# Designing a minibinder against a hemerythrin family protein

The target is a hemerythrin family protein from Rhodospirillales.

Target sequence: MALFRWREGMRVGVSRIDADHQHLIVLLNRLHYLSLAGADAVARATVIDSLVACAEAHLQVEQAMMAKSGAIGLDRQRRAHQAFFERLVHYRTRHRERPERFDVGAFYDFIADWLLMHVMRDHTKLKAHFTA

Starting minibinder: MAEERIDERIESIKALMSQMDEVFDERDDLQIEFNEEIKEADDDEEEDRLESEFKQKNKALFLELLDLLEELQEIEAAQ

The two are predicted to dock like this:
Amino acid sequence: MALFRWREGMRVGVSRIDADHQHLIVLLNRLHYLSLAGADAVARATVIDSLVACAEAHLQVEQAMMAKSGAIGLDRQRRAHQAFFERLVHYRTRHRERPERFDVGAFYDFIADWLLMHVMRDHTKLKAHFTA
Amino acid sequence: MAEERIDERIESIKALMSQMDEVFDERDDLQIEFNEEIKEADDDEEEDRLESEFKQKNKALFLELLDLLEELQEIEAAQ
């Protein structure tokens, strides 16, 4: 589990998208910090709930923007976003039901690995679309 | 000529962007497939195995993407 760092090279140039990416990174880093500190289930639940809510809102904004732009591959991407979100909800449920058995490292890695690819995709595809 | 060099650079960028699109498509498929597989896992041990496999495949795709991005940066710096 590694600390996730915002870098200016991740910037897309769309205010809402950049803000959401930075917020997700902040929450992910807070989860990492709580894990190192041995924080209790309530503190973890707060961050997990925030991560799920932020991811849901962010993906909805992106899907709406892609639909307006006529982006190719929209159906595959929607299915992938839904699959990712279902796993987030599954992790949140497991934490709520069995917080003492919850694998924080697995959850962190799942989101961090997704976020790295997601931010790079947005950087390459959305930046090119909105630069003029 | 200078116009021919620009065309070659544009074609190289298009090829790299196409390859990156393939990586992103594979990552989307990986996510969808993992979600379907993990729903059918019979116990915690099978779930752990599927998660480990997913992480390995994701890492491989991410490394492939980094290689492509490095190539793209080299082409852009050659301006």

All structures and binding effects here are predictions from computer-modelled interfaces, not measurements.

## Around the target's Arg76 and Arg87

Mutant 1 changes binder Asp29 to Pro, Ile38 to Thr, Lys39 to Leu and Glu51 to Leu. The original residues contact target Arg76, Arg87, Glu86 and Tyr91, respectively. How is the thermodynamic favourability of binding affected?

Prediction: It drops sharply, and no reliable bound pose emerges. The mutations remove side chains that form salt bridges and a hydrogen bond, and proline may also distort the binder's first helix. The starting design remains the running best.

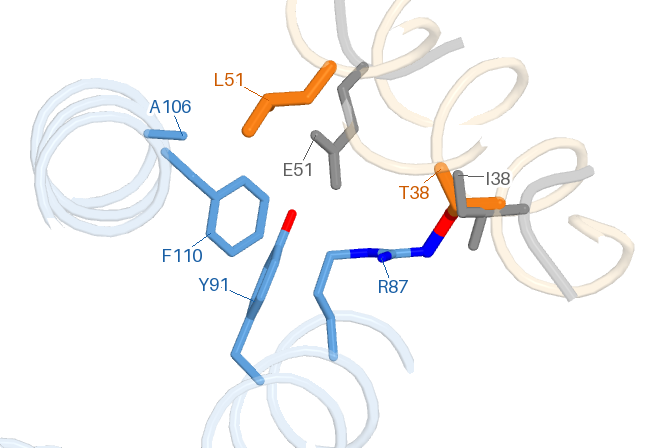
Glu51 to Leu and Ile38 to Thr near target Arg87, Tyr91 and Phe110, with old side chains gray, new ones orange and target residues blue. Each close-up shows one of several predicted models, with close polar atoms joined by dashes; the text goes by what most predictions agree on, which may be fewer bonds.

Mutant 2 changes Asp25 to Glu, Asn35 to Phe, Ile38 to Ala and Lys55 to Tyr. Asp25 and Lys55 form salt bridges with target Arg76 and Asp109, Asn35 hydrogen-bonds to target Glu86, and Ile38 rests on target Arg87. Could these mutations weaken the interaction?

Prediction: Yes, they likely weaken it greatly. The model cannot place the binder with confidence. Aromatic rings may be poor substitutes for polar side chains facing acidic partners.

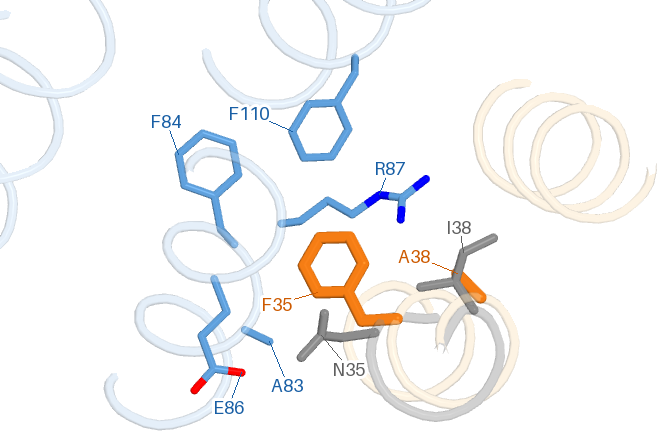
Asn35 to Phe and Ile38 to Ala near target Ala83, Glu86 and Arg87.

Mutant 3 changes Asp25 to Tyr and Ile38 to Ser, at the positions contacting target Arg76 and Arg87. Is this an upgrade?

Prediction: No, a downgrade. Tyr25 still touches Arg76, with a backbone hydrogen bond, and Ser38 hydrogen-bonds to Arg87. However, the salt bridge at 25 disappears and binder Ile32 leaves target Arg79 and Ala80. The new bonds apparently do not compensate.

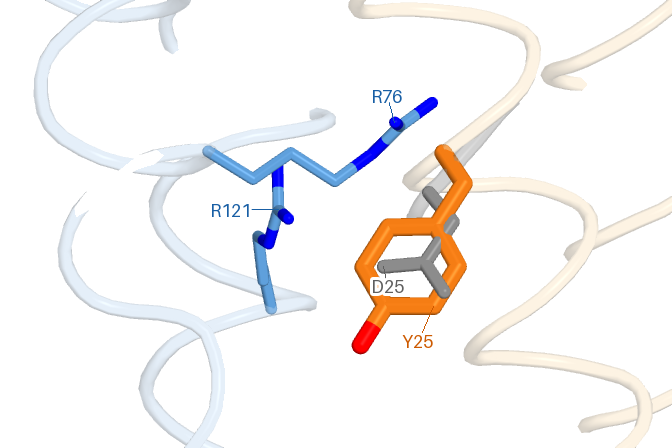
Asp25 to Tyr beside target Arg76 and Arg121.

## The target's Phe110 and the stretch from Leu116 to Thr124

Mutant 4 changes Phe34 to Leu, Asn35 to Leu, Phe54 to His and Leu61 to Phe. Both phenylalanines pack against target Phe110, Asn35 bonds to target Glu86, and Leu61 only grazes target Met117. Does this help or hurt?

Prediction: It hurts. Leu34 retains only target Arg87, Leu35 cannot make the hydrogen bond, and His54 has no stable partner. Phe61 stays peripheral. Binder Gln31 also loses target Ala83, Phe84 and Phe110, suggesting a loosened hydrophobic centre.

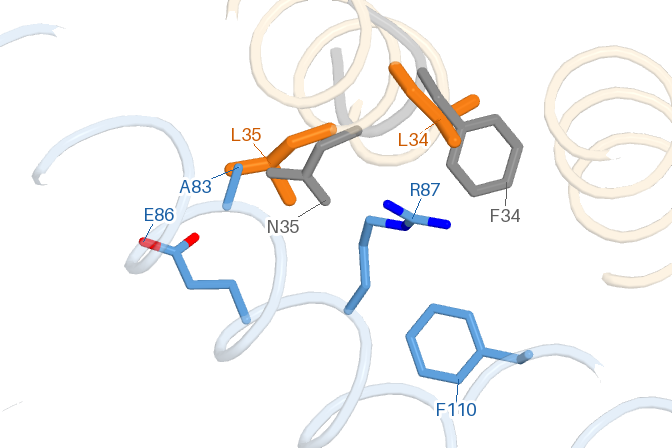
Asn35 to Leu and Phe34 to Leu near target Glu86, Arg87 and Phe110.

Mutant 5 changes Phe24 to Tyr, Asp25 to Ala, Phe34 to Leu and Glu51 to Arg. Phe24 lies against target Met117, Met120 and Arg121. The others contact target Arg76, the Arg87–Phe110 pair and Tyr91, respectively. What happens to the favourability of binding?

Prediction: It falls steeply, leaving no dependable pose. Removing acids and adding an arginine plausibly clashes with this arginine-rich surface, though the aromatic mutations could also contribute.

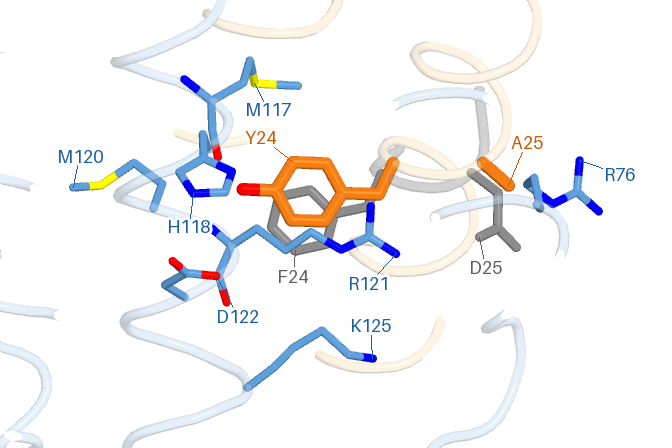
Phe24 to Tyr and Asp25 to Ala, overlaid on the earlier design's pose near target Arg76, Met117 and Arg121.

Mutant 6 changes Met20 to Tyr and Asp29 to Asn. Met20 touches target Thr124, while Asp29 pairs with target Arg76. Could this weaken the interaction?

Prediction: Yes, probably by a large margin, and the binder's placement becomes uncertain. Asparagine keeps aspartate's shape without its charge, and tyrosine may be too bulky at 20. Either could be responsible.

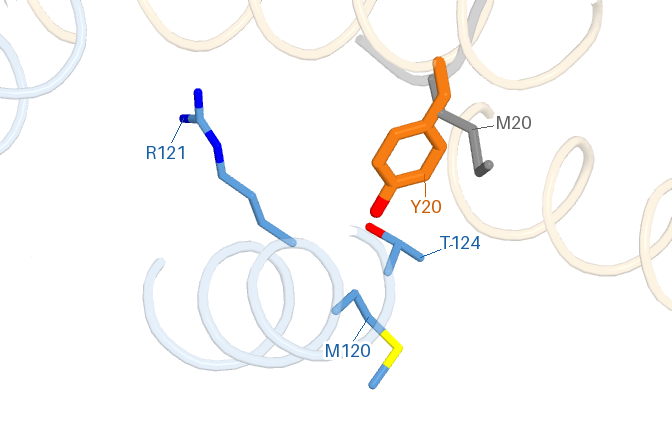
Met20 to Tyr, overlaid on the earlier design's pose near target Met120, Arg121 and Thr124.

Mutant 7 changes Phe54 to Leu and Leu69 to Ile, residues that rest on target Phe110 and Met120, respectively. Is this an upgrade?

Prediction: No, a downgrade. Ile69 keeps Met120, but Leu54 makes no lasting contact, and binder Gln31 and Phe34 also lose Phe110. Leucine probably cannot reproduce the ring-to-ring packing.

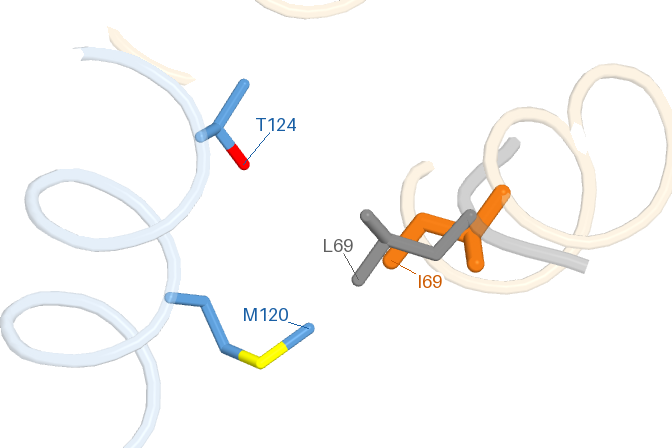
Leu69 to Ile beside target Met120 and Thr124.

Mutant 8 changes Phe24 to Tyr and Phe54 to Trp. Phe24 packs against target Met117, Met120 and Arg121, and Phe54 against target Phe110. Do the larger rings help or hurt?

Prediction: They hurt badly. Tyr24 hydrogen-bonds to the backbone of Met120 and Arg121 but stops packing against the methionines. Trp54 touches Phe110 and target Arg87, while binder Gln31 loses target Phe84 and Phe110. The added bulk and polarity may disturb a close nonpolar fit.

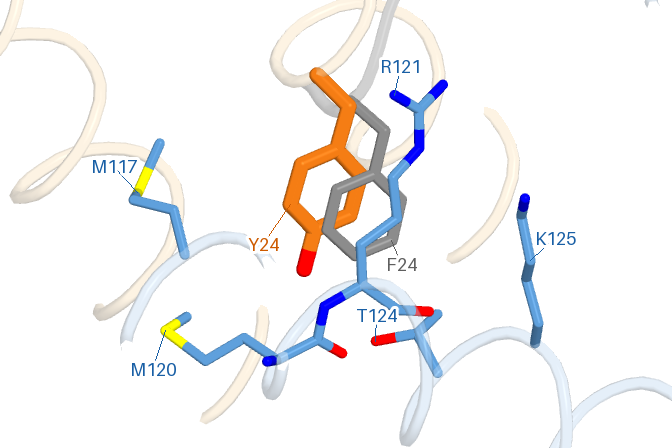
Phe24 to Tyr among target Met117, Met120, Arg121, Thr124 and Lys125.

Mutant 9 changes Asn35 to Tyr and Phe62 to Met. Asn35 sits against target Ala83 and Arg87 and bonds to Glu86, while Phe62 covers target Leu116 and Met117. How does the favourability of binding respond?

Prediction: It goes down substantially. Met62 keeps the same partners. Tyr35 extends to target Phe84 and Phe110 but gives up the Glu86 bond, and binder Gln31 loses its packing. The tyrosine seems to displace its neighbour.

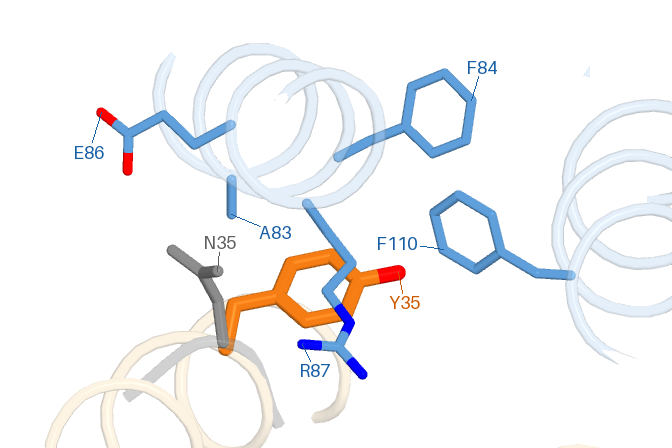
Asn35 to Tyr among target Ala83, Phe84, Glu86, Arg87 and Phe110.

## The target's Asp109, Asp113 and neighbouring surfaces

Mutant 10 changes Ile13 to Gln and Lys59 to Arg. Neither original residue touches the target consistently. Could this weaken the interaction?

Prediction: Unlikely; it should strengthen it. Arg59 forms salt bridges with target Asp109 and Asp113 and packs against the latter, while Gln13 stays out of the interface. Arginine's long reach and broad charged group probably suit the paired acids, although this mutation is not tested alone. Both mutations carry forward in the new running best.

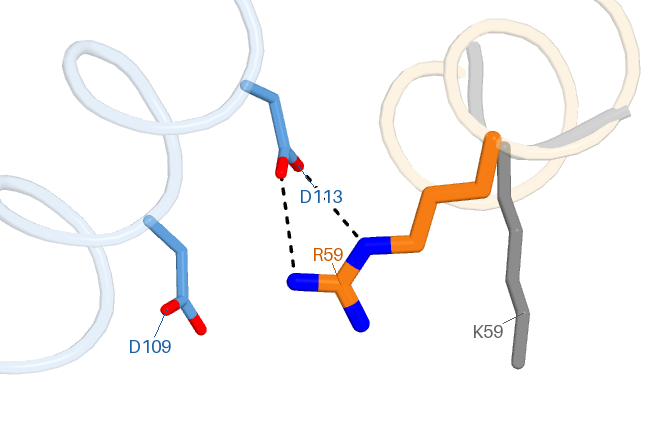
Lys59 to Arg beside target Asp109 and Asp113.

Mutant 11 changes Ile32 to Met, Phe34 to Leu, Leu61 to Trp and Phe62 to Tyr. In the running best, these touch target Arg79 and Ala80, Arg87, Met117 (faintly), and Leu116 and Met117, respectively. Is this an upgrade?

Prediction: No, a major downgrade. Tyr62 adds target Met120, but Met32 loses Ala80, Leu34 loses Arg87, and Trp61 remains marginal. The bridge from binder Lys39 to target Glu86 also breaks. The first helix appears less well seated.

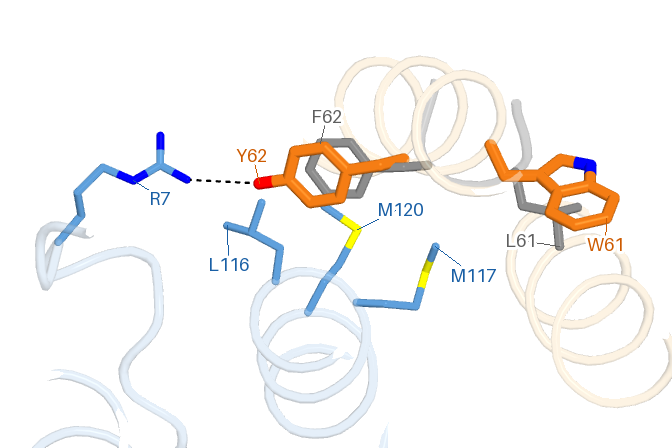
Phe62 to Tyr and Leu61 to Trp near target Leu116, Met117 and Met120.

Mutant 12 changes Asp29 to Glu, Lys39 to Thr, Leu61 to Phe and Leu65 to Ile. Asp29 and Lys39 pair with target Arg76 and Glu86, Leu61 skims target Met117, and Leu65 rests on target Met120. Does this help or hurt?

Prediction: It hurts. Glu29 preserves its salt bridge, Ile65 touches both methionines, and Phe61 still hardly engages. Thr39, short and neutral, cannot bridge to Glu86, and binder Arg59 stops packing against target Asp113. Those losses may outweigh the gains.

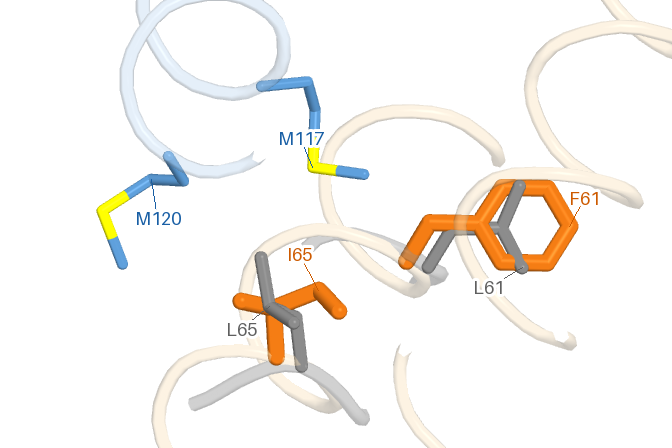
Leu65 to Ile and Leu61 to Phe near target Met117 and Met120.

Mutant 13 changes Gln31 to Met and Lys55 to Ser. Gln31 packs against target Ala83 and Phe84, and Lys55 pairs with target Asp109. How is the favourability of binding affected?

Prediction: It goes down. Met31 additionally reaches target Arg87 and Phe110, but Ser55 merely brushes target Asp113. The lost salt bridge is a plausible cause, leaving methionine's own effect unresolved.

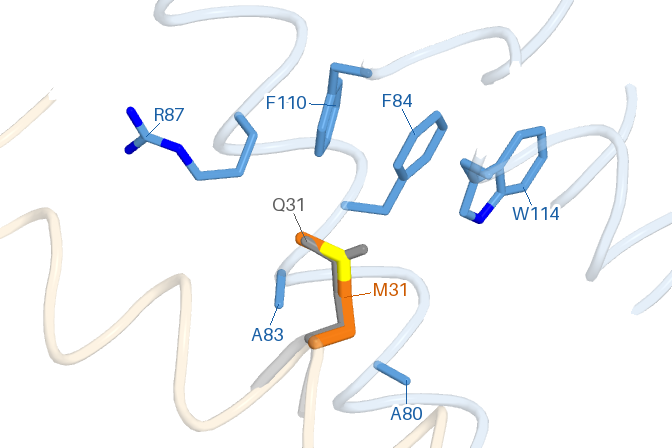
Gln31 to Met among target Ala83, Phe84, Arg87 and Phe110.

## The target's Ala80–Arg87 stretch and methionine patch

Mutant 14 changes Ile32 to Tyr and Asn35 to Tyr. Ile32 lies on target Arg79 and Ala80, and Asn35 contacts target Ala83, Glu86 and Arg87. Could this weaken the interaction?

Prediction: Yes, likely severely, with no convincing pose. The target's small alanines let the helices approach closely, probably leaving little room for these rings.

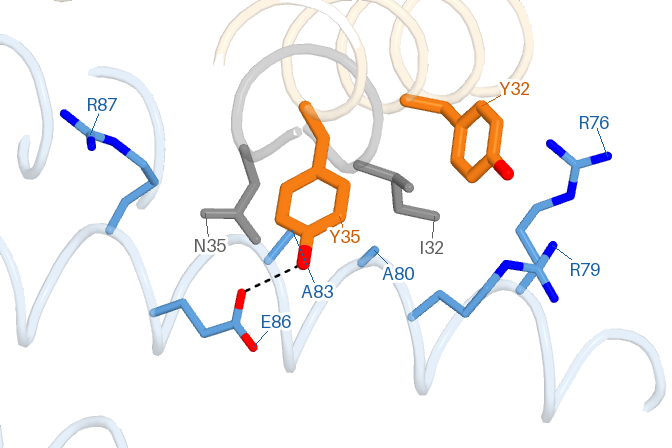
Asn35 to Tyr and Ile32 to Tyr near target Arg79, Ala80, Ala83 and Arg87.

Mutant 15 changes Asn35 to Asp and Leu69 to Phe. Asn35 bonds to target Glu86, and Leu69 packs against target Met120. Is this an upgrade?

Prediction: No, a steep downgrade. Asp35 bridges to target Arg87 and Phe69 adds target His123, but the binder shifts. Its Asp25 and Asp28 stop packing against target Arg76. Repulsion from Glu86 or the bulk of Phe69 could drive the movement.

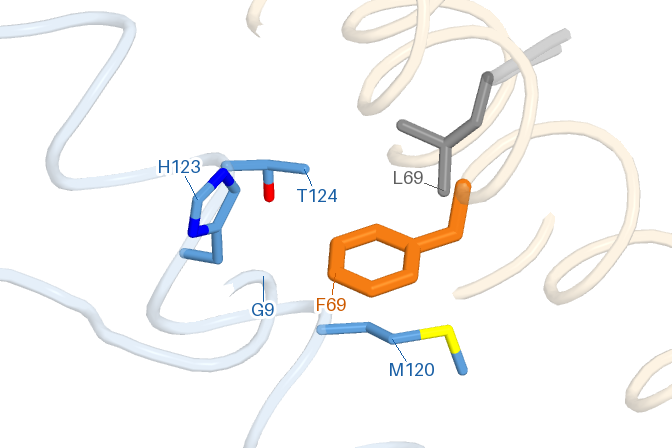
Leu69 to Phe near target Gly9, Met120, His123 and Thr124.

Mutant 16 changes Met20 to Ile, Arg27 to Ser, Phe62 to Leu and Leu65 to Ala. These contact target Thr124, Met117, the Leu116–Met117 pair and Met120, respectively. Does this help or hurt?

Prediction: It helps. Ile20 and Ser27 largely withdraw from the interface, Leu62 keeps its partners and adds target Asp113, and Ala65 touches Met117. Binder Met17 and Leu66 take over Thr124 and Met120, while binder Glu51 gains a salt bridge with target Arg94. Smaller side chains may let the helices settle together, though no single mutation can be credited. All four carry forward.

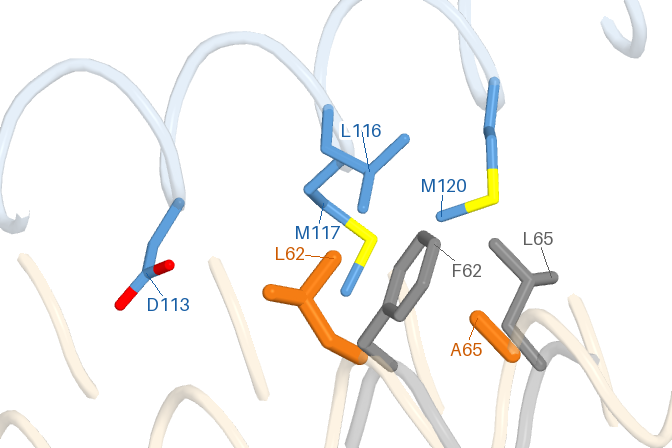
Phe62 to Leu and Leu65 to Ala near target Asp113, Leu116, Met117 and Met120.

## What the target wants

The best design overall is mutant 16, which also inherits Ile13 to Gln and Lys59 to Arg. It has a confidently modelled interface and is predicted to bind far better than the start.

Final sequence: MAEERIDERIESQKALMSQIDEVFDESDDLQIEFNEEIKEADDDEEEDRLESEFKQKNRALLLEALDLLEELQEIEAAQ

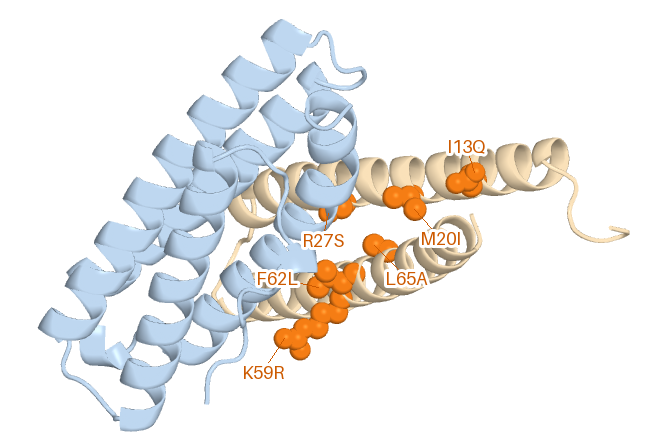
The final complex, with the target pale blue, the binder pale orange and side chains that differ from the start as orange spheres.

The predictions favour matched charges around a compact nonpolar centre. Binder acids at 21, 25, 28, 29 and 51 meet target Lys125, Arg76, Arg121 and Arg94. Binder Lys39 pairs with target Glu86, and binder Lys55 and Arg59 serve the target's Asp109–Asp113 patch.

For packing, they favour binder Phe24 against target Met117 and Arg121, Phe54 against target Phe110, and Phe34 and Ile38 against target Arg87. Binder Gln31, Ile32 and Asn35 fit the target's alanine-bearing stretch, with neutral Asn35 hydrogen-bonding to Glu86 and Arg87. Modest aliphatic side chains at binder 62, 65, 66 and 69 cover the target's methionine patch, and binder Met17 covers target Thr124.

The predictions disfavour mutants that remove salt bridges, replace the phenylalanines at binder 24, 34 or 54, or put rings at 32 or 35. Enlarging binder 61 adds no firm contact. Because every mutant combines mutations, these preferences are inferences, and an added contact appears most useful when it leaves the surrounding fit intact.